Designing a nanobody against the PUA domain of NIP7

The target is the PUA domain of rat 60S ribosome subunit biogenesis protein NIP7 homolog: KYKVWIKPGAEQSFLYGNHVLKSGLGRITENTSQYQGVVVYSMADVPLGFGVAAKSTQDCRKVDPMAIVVFHQADIG

The starting nanobody, numbered sequentially along its chain, is: QVQLVESGGGSVQAGGSLRLSCAASGKTSSIEVFGWFRQAPGKEREGVAALIVVYGETYYADSVKGRFTVSLDNAKNTVYLQMNSLKPEDTALYYCAAGDIVYERPLPRDYYDYWGQGTQVTVSA

Modelled complex:
């Protein structure tokens, strides 16, 4: 139910197992809690894998662009 | 590093129409959402309309739904607000805004990173 979409520039990094930084975040579902499991999509709505929210939706607004916002768990690669 | 410049404001009689434009320049490739906001004297700045760039998905405040239309010319990095059936209560300073991340239901002003200077819209009875 909870989702994040990542920007094109972050797709390869995620598929190589890296966590998602705020600078790579494109869209996030309302009221996603910290440590919530999320499905990770490209901005073209292509599922890329799974992660865990490192920050809540509200906290994503407040953090530095270099802060991790999604921990990588698994991907299609 | 994103600049937004509004134009198209002015005076119009109730029932009339205006079209606002907002030209974006700078690092525009990072923009994921555009919003239009307005502020009447003595009131808080409120969200009027928003458009998610990738999908063209639009959102409207209840007070303007059916009368205002937001659109994007992606090739020109210009967002428009077509305002029809204008009412005196639409009188306000209108602002263009842009954000790097879509926080769903994107009408709150806190979701936006870049702001224009505003253009005045005055609707007389």

All structures and binding outcomes here come from computation, and none has been measured.

The first mutant is E104M, in CDR3, where the binder's Glu104 forms a salt bridge with target Arg27 and packs on target Thr29. It scores far below the starting design, which remains the baseline. The model cannot place it with confidence, probably because neutral methionine has no charge to pair with the arginine.

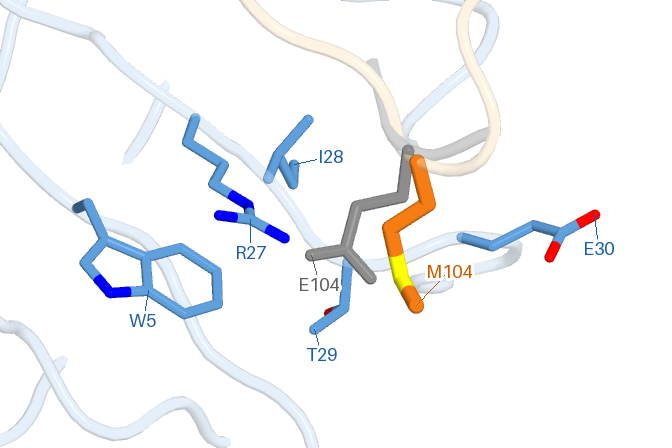
E104M laid onto the starting pose near target Arg27 and Thr29, with the old side chain gray, the new one orange and target residues blue. Throughout, dashed lines are the polar contacts of just the one model drawn; the text counts only contacts that most of the models share.

Y103D/R105H changes Tyr103, which rests on target Ile28 and Arg61, and Arg105, which only grazes target Glu30. Predicted binding is greatly reduced, and no reliable pose emerges. Losing the aromatic ring seems the likelier cause, since Arg105 makes so little contact.

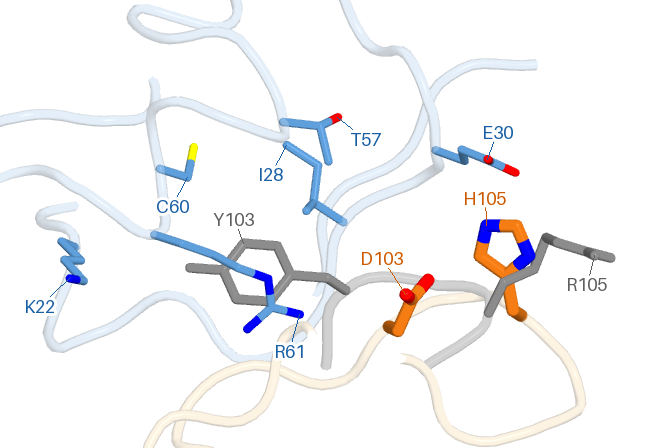
Y103D/R105H with target Ile28, Glu30 and Arg61.

D100L/V102Y alters Asp100, whose backbone hydrogen-bonds to target Lys7, and Val102, which pairs backbone to backbone with target Gly26 and Ile28 and packs on Arg27. The modelled interaction gets stronger, and this mutant becomes the baseline. Leu100 keeps its backbone bond, while Tyr102 holds Gly26 and Arg27 but lets go of Ile28. The binder's Tyr55 gains a hydrogen bond to Arg27 as its Glu57 loses a salt bridge there. A ring may cover the arginine better than valine does, though either swap could be responsible.

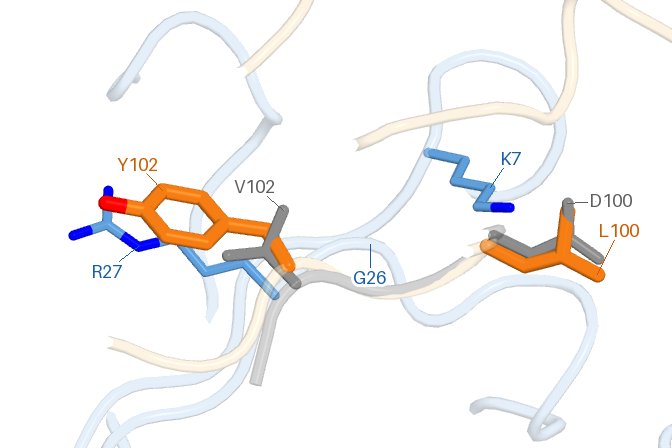
D100L/V102Y with target Lys7, Gly26 and Arg27.

L100T/Y102F revisits both positions, Leu100 at target Lys7 and Tyr102 at target Gly26 and Arg27. The result is a large predicted loss, with no dependable pose. The old hydrogen bonds use backbone atoms that both new residues retain, so the contacts do not explain it.

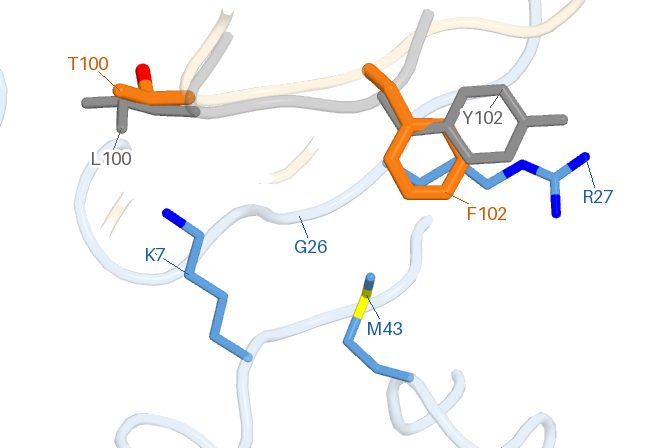
L100T/Y102F with target Lys7, Gly26 and Arg27.

I101S/Y111D replaces Ile101, which lies against target Lys22 and Leu25, and Tyr111, which leans on target Arg61. This mutant scores far below the baseline, and its placement is uncertain. Small, polar serine plausibly gives up hydrophobic packing against the leucine and the lysine's carbon chain.

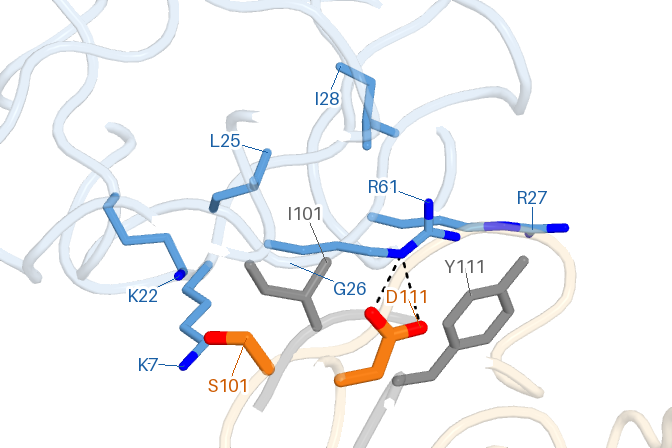
I101S/Y111D with target Lys22, Leu25 and Arg61.

Y102I changes only the tyrosine that bonds to target Gly26 and covers Arg27. It is expected to reduce affinity. Ile102 restores the backbone bond to target Ile28, but Arg27 loses its hydrogen bond from binder Tyr55 and its salt bridge with Glu104, which now sits near the like-charged target Glu30. The tyrosine may help organize the binder around Arg27.

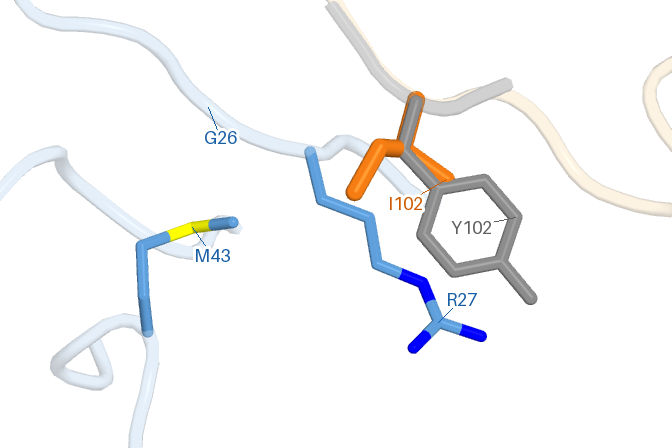
Y102I with target Gly26 and Arg27.

L100F/I101V enlarges Leu100, backbone-bonded to target Lys7, and shortens Ile101, packed on target Lys22 and Leu25. The modelled interaction gets much weaker, and the pose is unresolved. Valine may fall short of its partners, or phenylalanine may crowd the loop.

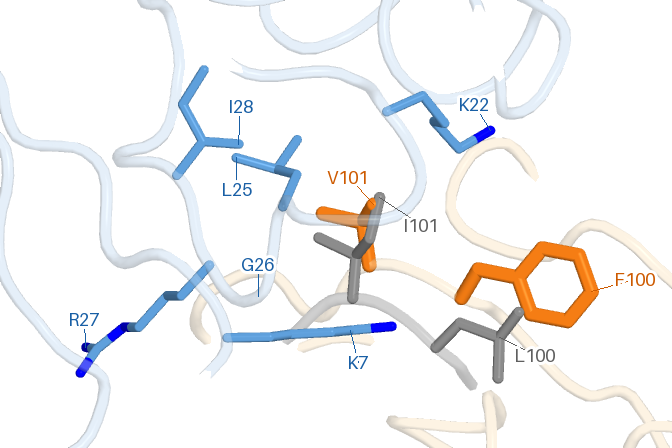
L100F/I101V with target Lys7, Lys22 and Leu25.

Y102Q/Y111E swaps the tyrosines that lie on target Arg27 and Arg61, respectively. Predicted binding is sharply reduced, with no trustworthy model of the complex. Flexible glutamine may be a poor substitute for the ring at 102, but the glutamate's share is unknown.

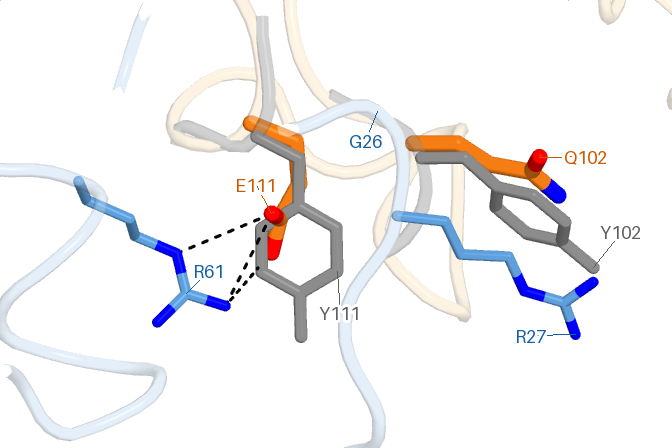
Y102Q/Y111E with target Gly26, Arg27 and Arg61.

Y111D now appears alone, replacing the ring on target Arg61. It gives a large predicted gain and joins D100L/V102Y in the baseline. Asp111 forms a salt bridge with Arg61, Tyr102 regains the backbone bond to target Ile28, and Glu104 packs on target Arg27 and Ile28. Charge pairing appears to suit Arg61 better than the ring did. This also points to I101S as the source of the loss in I101S/Y111D.

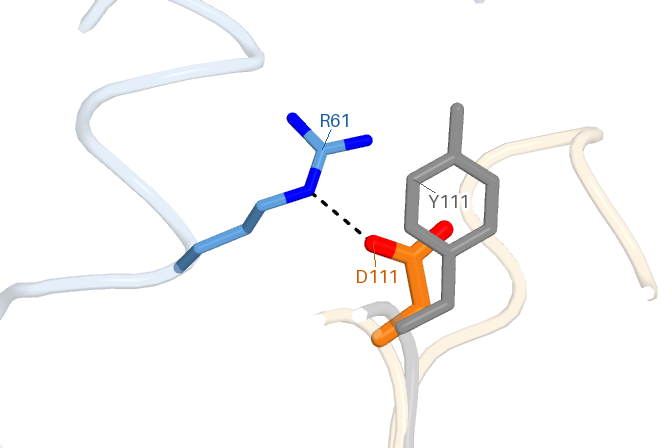
Y111D with target Arg61.

Y55F/E104Y changes CDR2's Tyr55, which packs on and hydrogen-bonds to target Arg27, and Glu104, which bridges to the same arginine, touches target Ile28 and Thr29, and bonds to the backbone of target Glu30. The mutant scores far below the baseline and has no convincing pose. Removing the carboxylate is a likely cause, as with E104M.

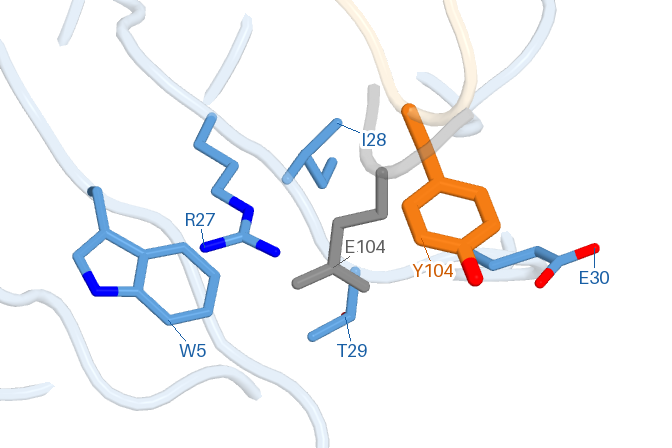
E104Y with target Arg27, Ile28, Thr29 and Glu30.

V54A/Y55F trims Val54, beside target Met43, and removes the hydroxyl from Tyr55, which hydrogen-bonds to target Arg27. Predicted binding is improved, and both swaps enter the baseline. Ala54 still touches Met43, while Phe55 spreads across target Trp5, Arg27, Met43 and Asp45. Tyr103 also picks up target Thr57 and Cys60. A smaller neighbor and a less polar ring may together allow a closer fit. Since Phe55 can be accommodated, E104Y looks more suspect in the previous mutant.

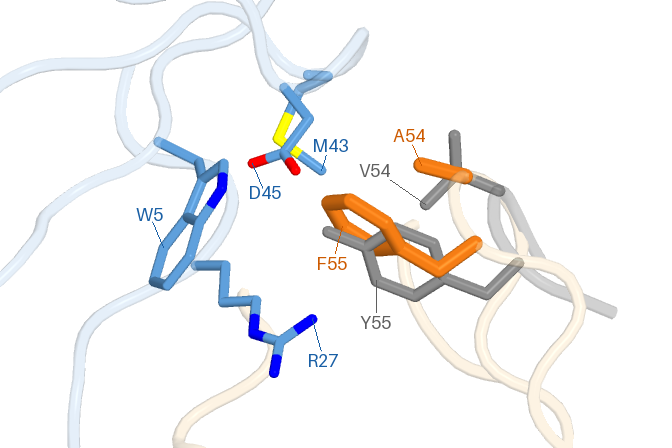
V54A/Y55F with target Trp5, Arg27, Met43 and Asp45.

Y102V/E104Y returns valine to the position paired with target Gly26 and Ile28, and replaces the glutamate bridging to Arg27. This is expected to reduce affinity greatly. Val102 keeps the backbone bonds and still touches Arg27, but Tyr104 contacts only target Glu30. The missing salt bridge and smaller side chain at 102 probably both matter.

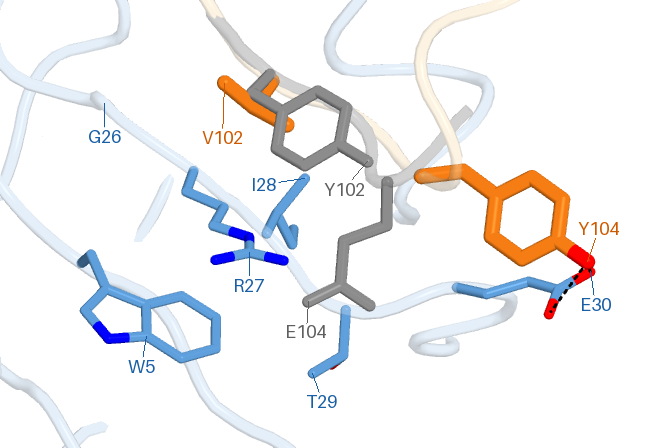
Y102V/E104Y with target Gly26, Arg27, Ile28 and Glu30.

I101E/Y103Q replaces Ile101, on target Lys22 and Leu25, and Tyr103, on target Ile28, Thr57, Cys60 and Arg61. A large predicted loss follows, and the model finds no settled pose. Any attraction between glutamate and Lys22 apparently cannot offset the lost hydrophobic packing.

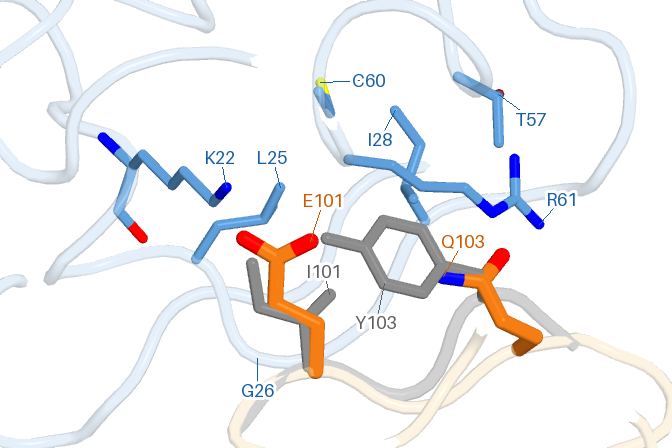
I101E/Y103Q laid onto the baseline pose near target Lys22, Leu25, Ile28 and Arg61.

Y103K/E104S changes the same Tyr103 along with Glu104, the salt-bridge partner of target Arg27. The modelled interaction gets far weaker, and the pose is again doubtful. Lysine would bring positive charge near target Arg61, and serine cannot supply the negative charge for Arg27.

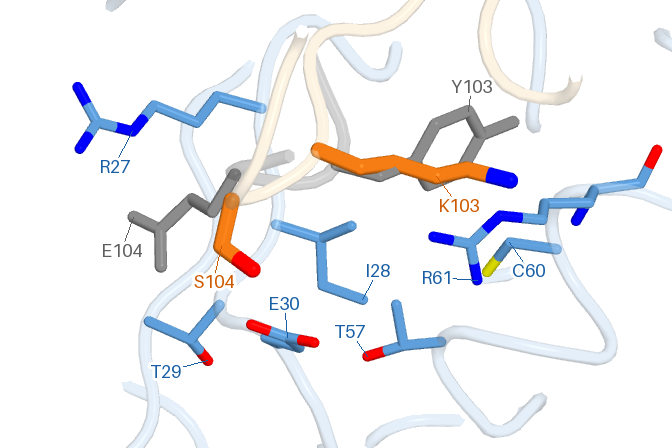
Y103K/E104S laid onto the baseline pose near target Arg27, Ile28 and Arg61.

D111T swaps the aspartate paired with target Arg61 for a neutral residue of similar size. It scores below the baseline. Thr111 merely packs on the arginine, and the binder's Asp110 takes over the salt bridge. That substitute may soften the loss, but the charge seems better placed at 111.

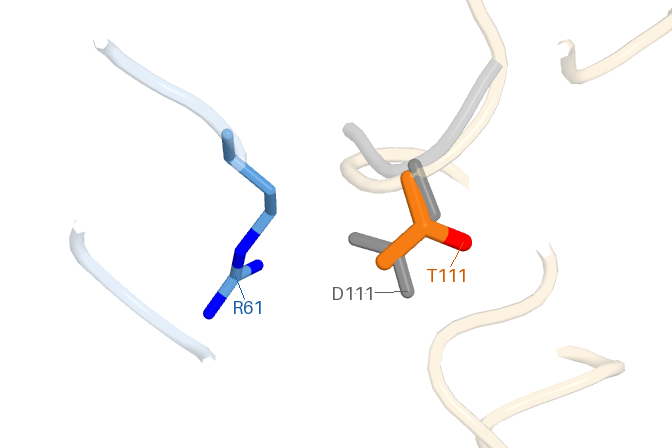
D111T with target Arg61.

Y102I/Y103F alters the neighboring tyrosines, one over target Arg27 and the other across target Ile28, Thr57, Cys60 and Arg61. Predicted binding is strongly reduced. Both new residues keep their partners, yet farther away the binder's Glu32, Ala54 and Phe55 lose target Gly26, Met43 and Trp5, respectively. Y102I was already unfavorable alone, so the cost of removing the hydroxyl at 103 is unclear.

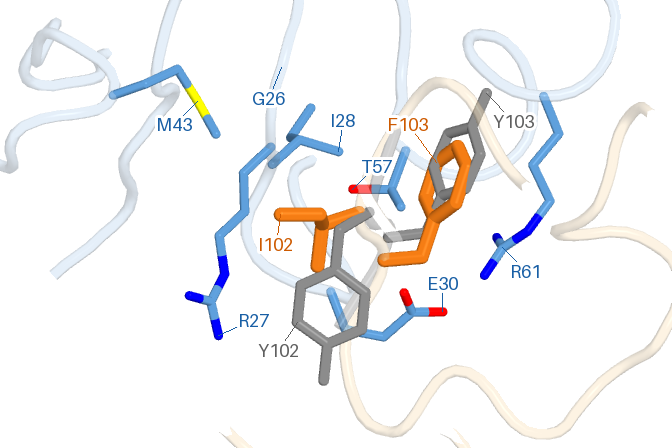
Y102I/Y103F with target Gly26, Arg27, Ile28 and Arg61.

E32Y/F55W enlarges CDR1's Glu32, which touches target Lys7 and Gly26, and Phe55, which sits among target Trp5, Arg27, Met43 and Asp45. The mutant scores far below the baseline. Tyr32 trades Gly26 for Met43, Trp55 retains only Trp5 and Arg27, and Ala54 comes off Met43. The added bulk may displace CDR2 from its patch.

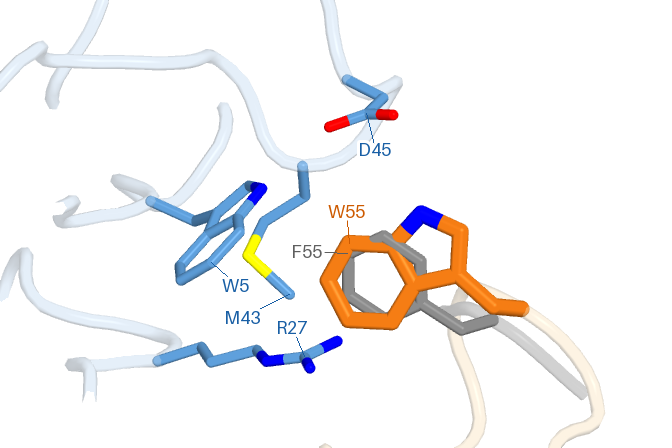
F55W with target Trp5, Arg27, Met43 and Asp45.

S30T/Y103D changes the binder's Ser30, backbone-bonded to target Lys7, and Tyr103, which spans target Ile28, Thr57, Cys60 and Arg61. The outcome is a large predicted loss. Thr30 keeps its bond, but Asp103 touches only Thr57 and forms no salt bridge with Arg61. This position appears to need a broad ring more than a complementary charge.

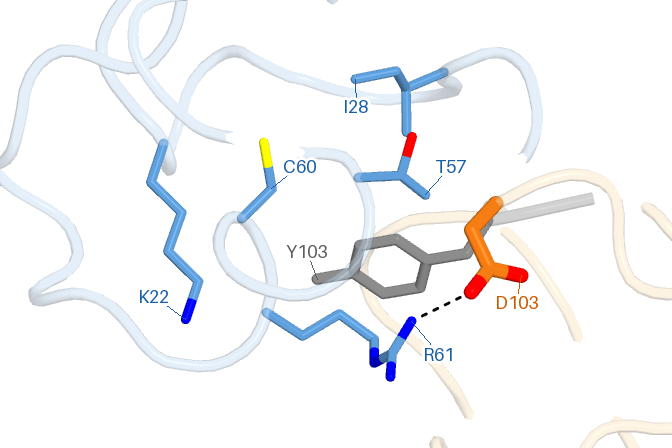
Y103D with target Ile28, Thr57, Cys60 and Arg61.

The best design carries V54A/Y55F/D100L/V102Y/Y111D, scores far above the start and has a confidently modelled interface: QVQLVESGGGSVQAGGSLRLSCAASGKTSSIEVFGWFRQAPGKEREGVAALIVAFGETYYADSVKGRFTVSLDNAKNTVYLQMNSLKPEDTALYYCAAGLIYYERPLPRDDYDYWGQGTQVTVSA

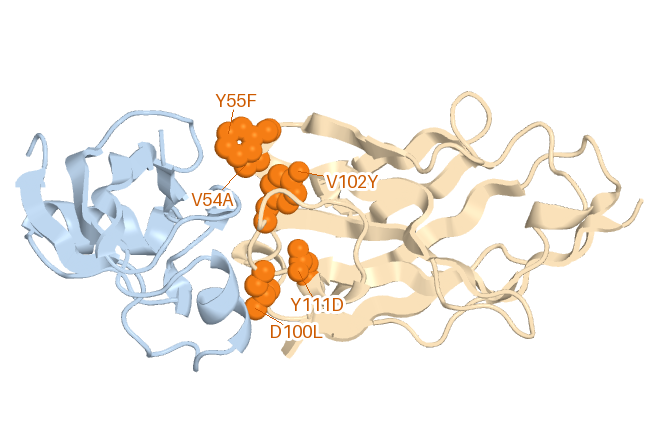
The final complex, with the target pale blue, the binder pale orange and side chains that differ from the start as orange spheres.

The predictions favor a CDR3 that pairs its backbone with target Gly26 and Ile28 and places an acid at each flanking arginine: Glu104 for Arg27 and, best supported by single swaps, Asp111 for Arg61. Between these contacts they favor substantial packing, with Ile101 on target Lys22 and Leu25, Tyr102 over Arg27, and Tyr103 across target Ile28, Thr57, Cys60 and Arg61. Target Lys7 is held by the backbones of binder Ser30 and Leu100, leaving the side-chain preferences there less certain. In CDR2, small Ala54 with Phe55 suits the patch around target Trp5 and Met43.

The predictions argue against neutralizing either acid, putting small or charged residues at 101 or 103, replacing Tyr102, or enlarging 32 and 55 together. Many of these preferences rest on paired swaps, so they are less secure than those tested singly.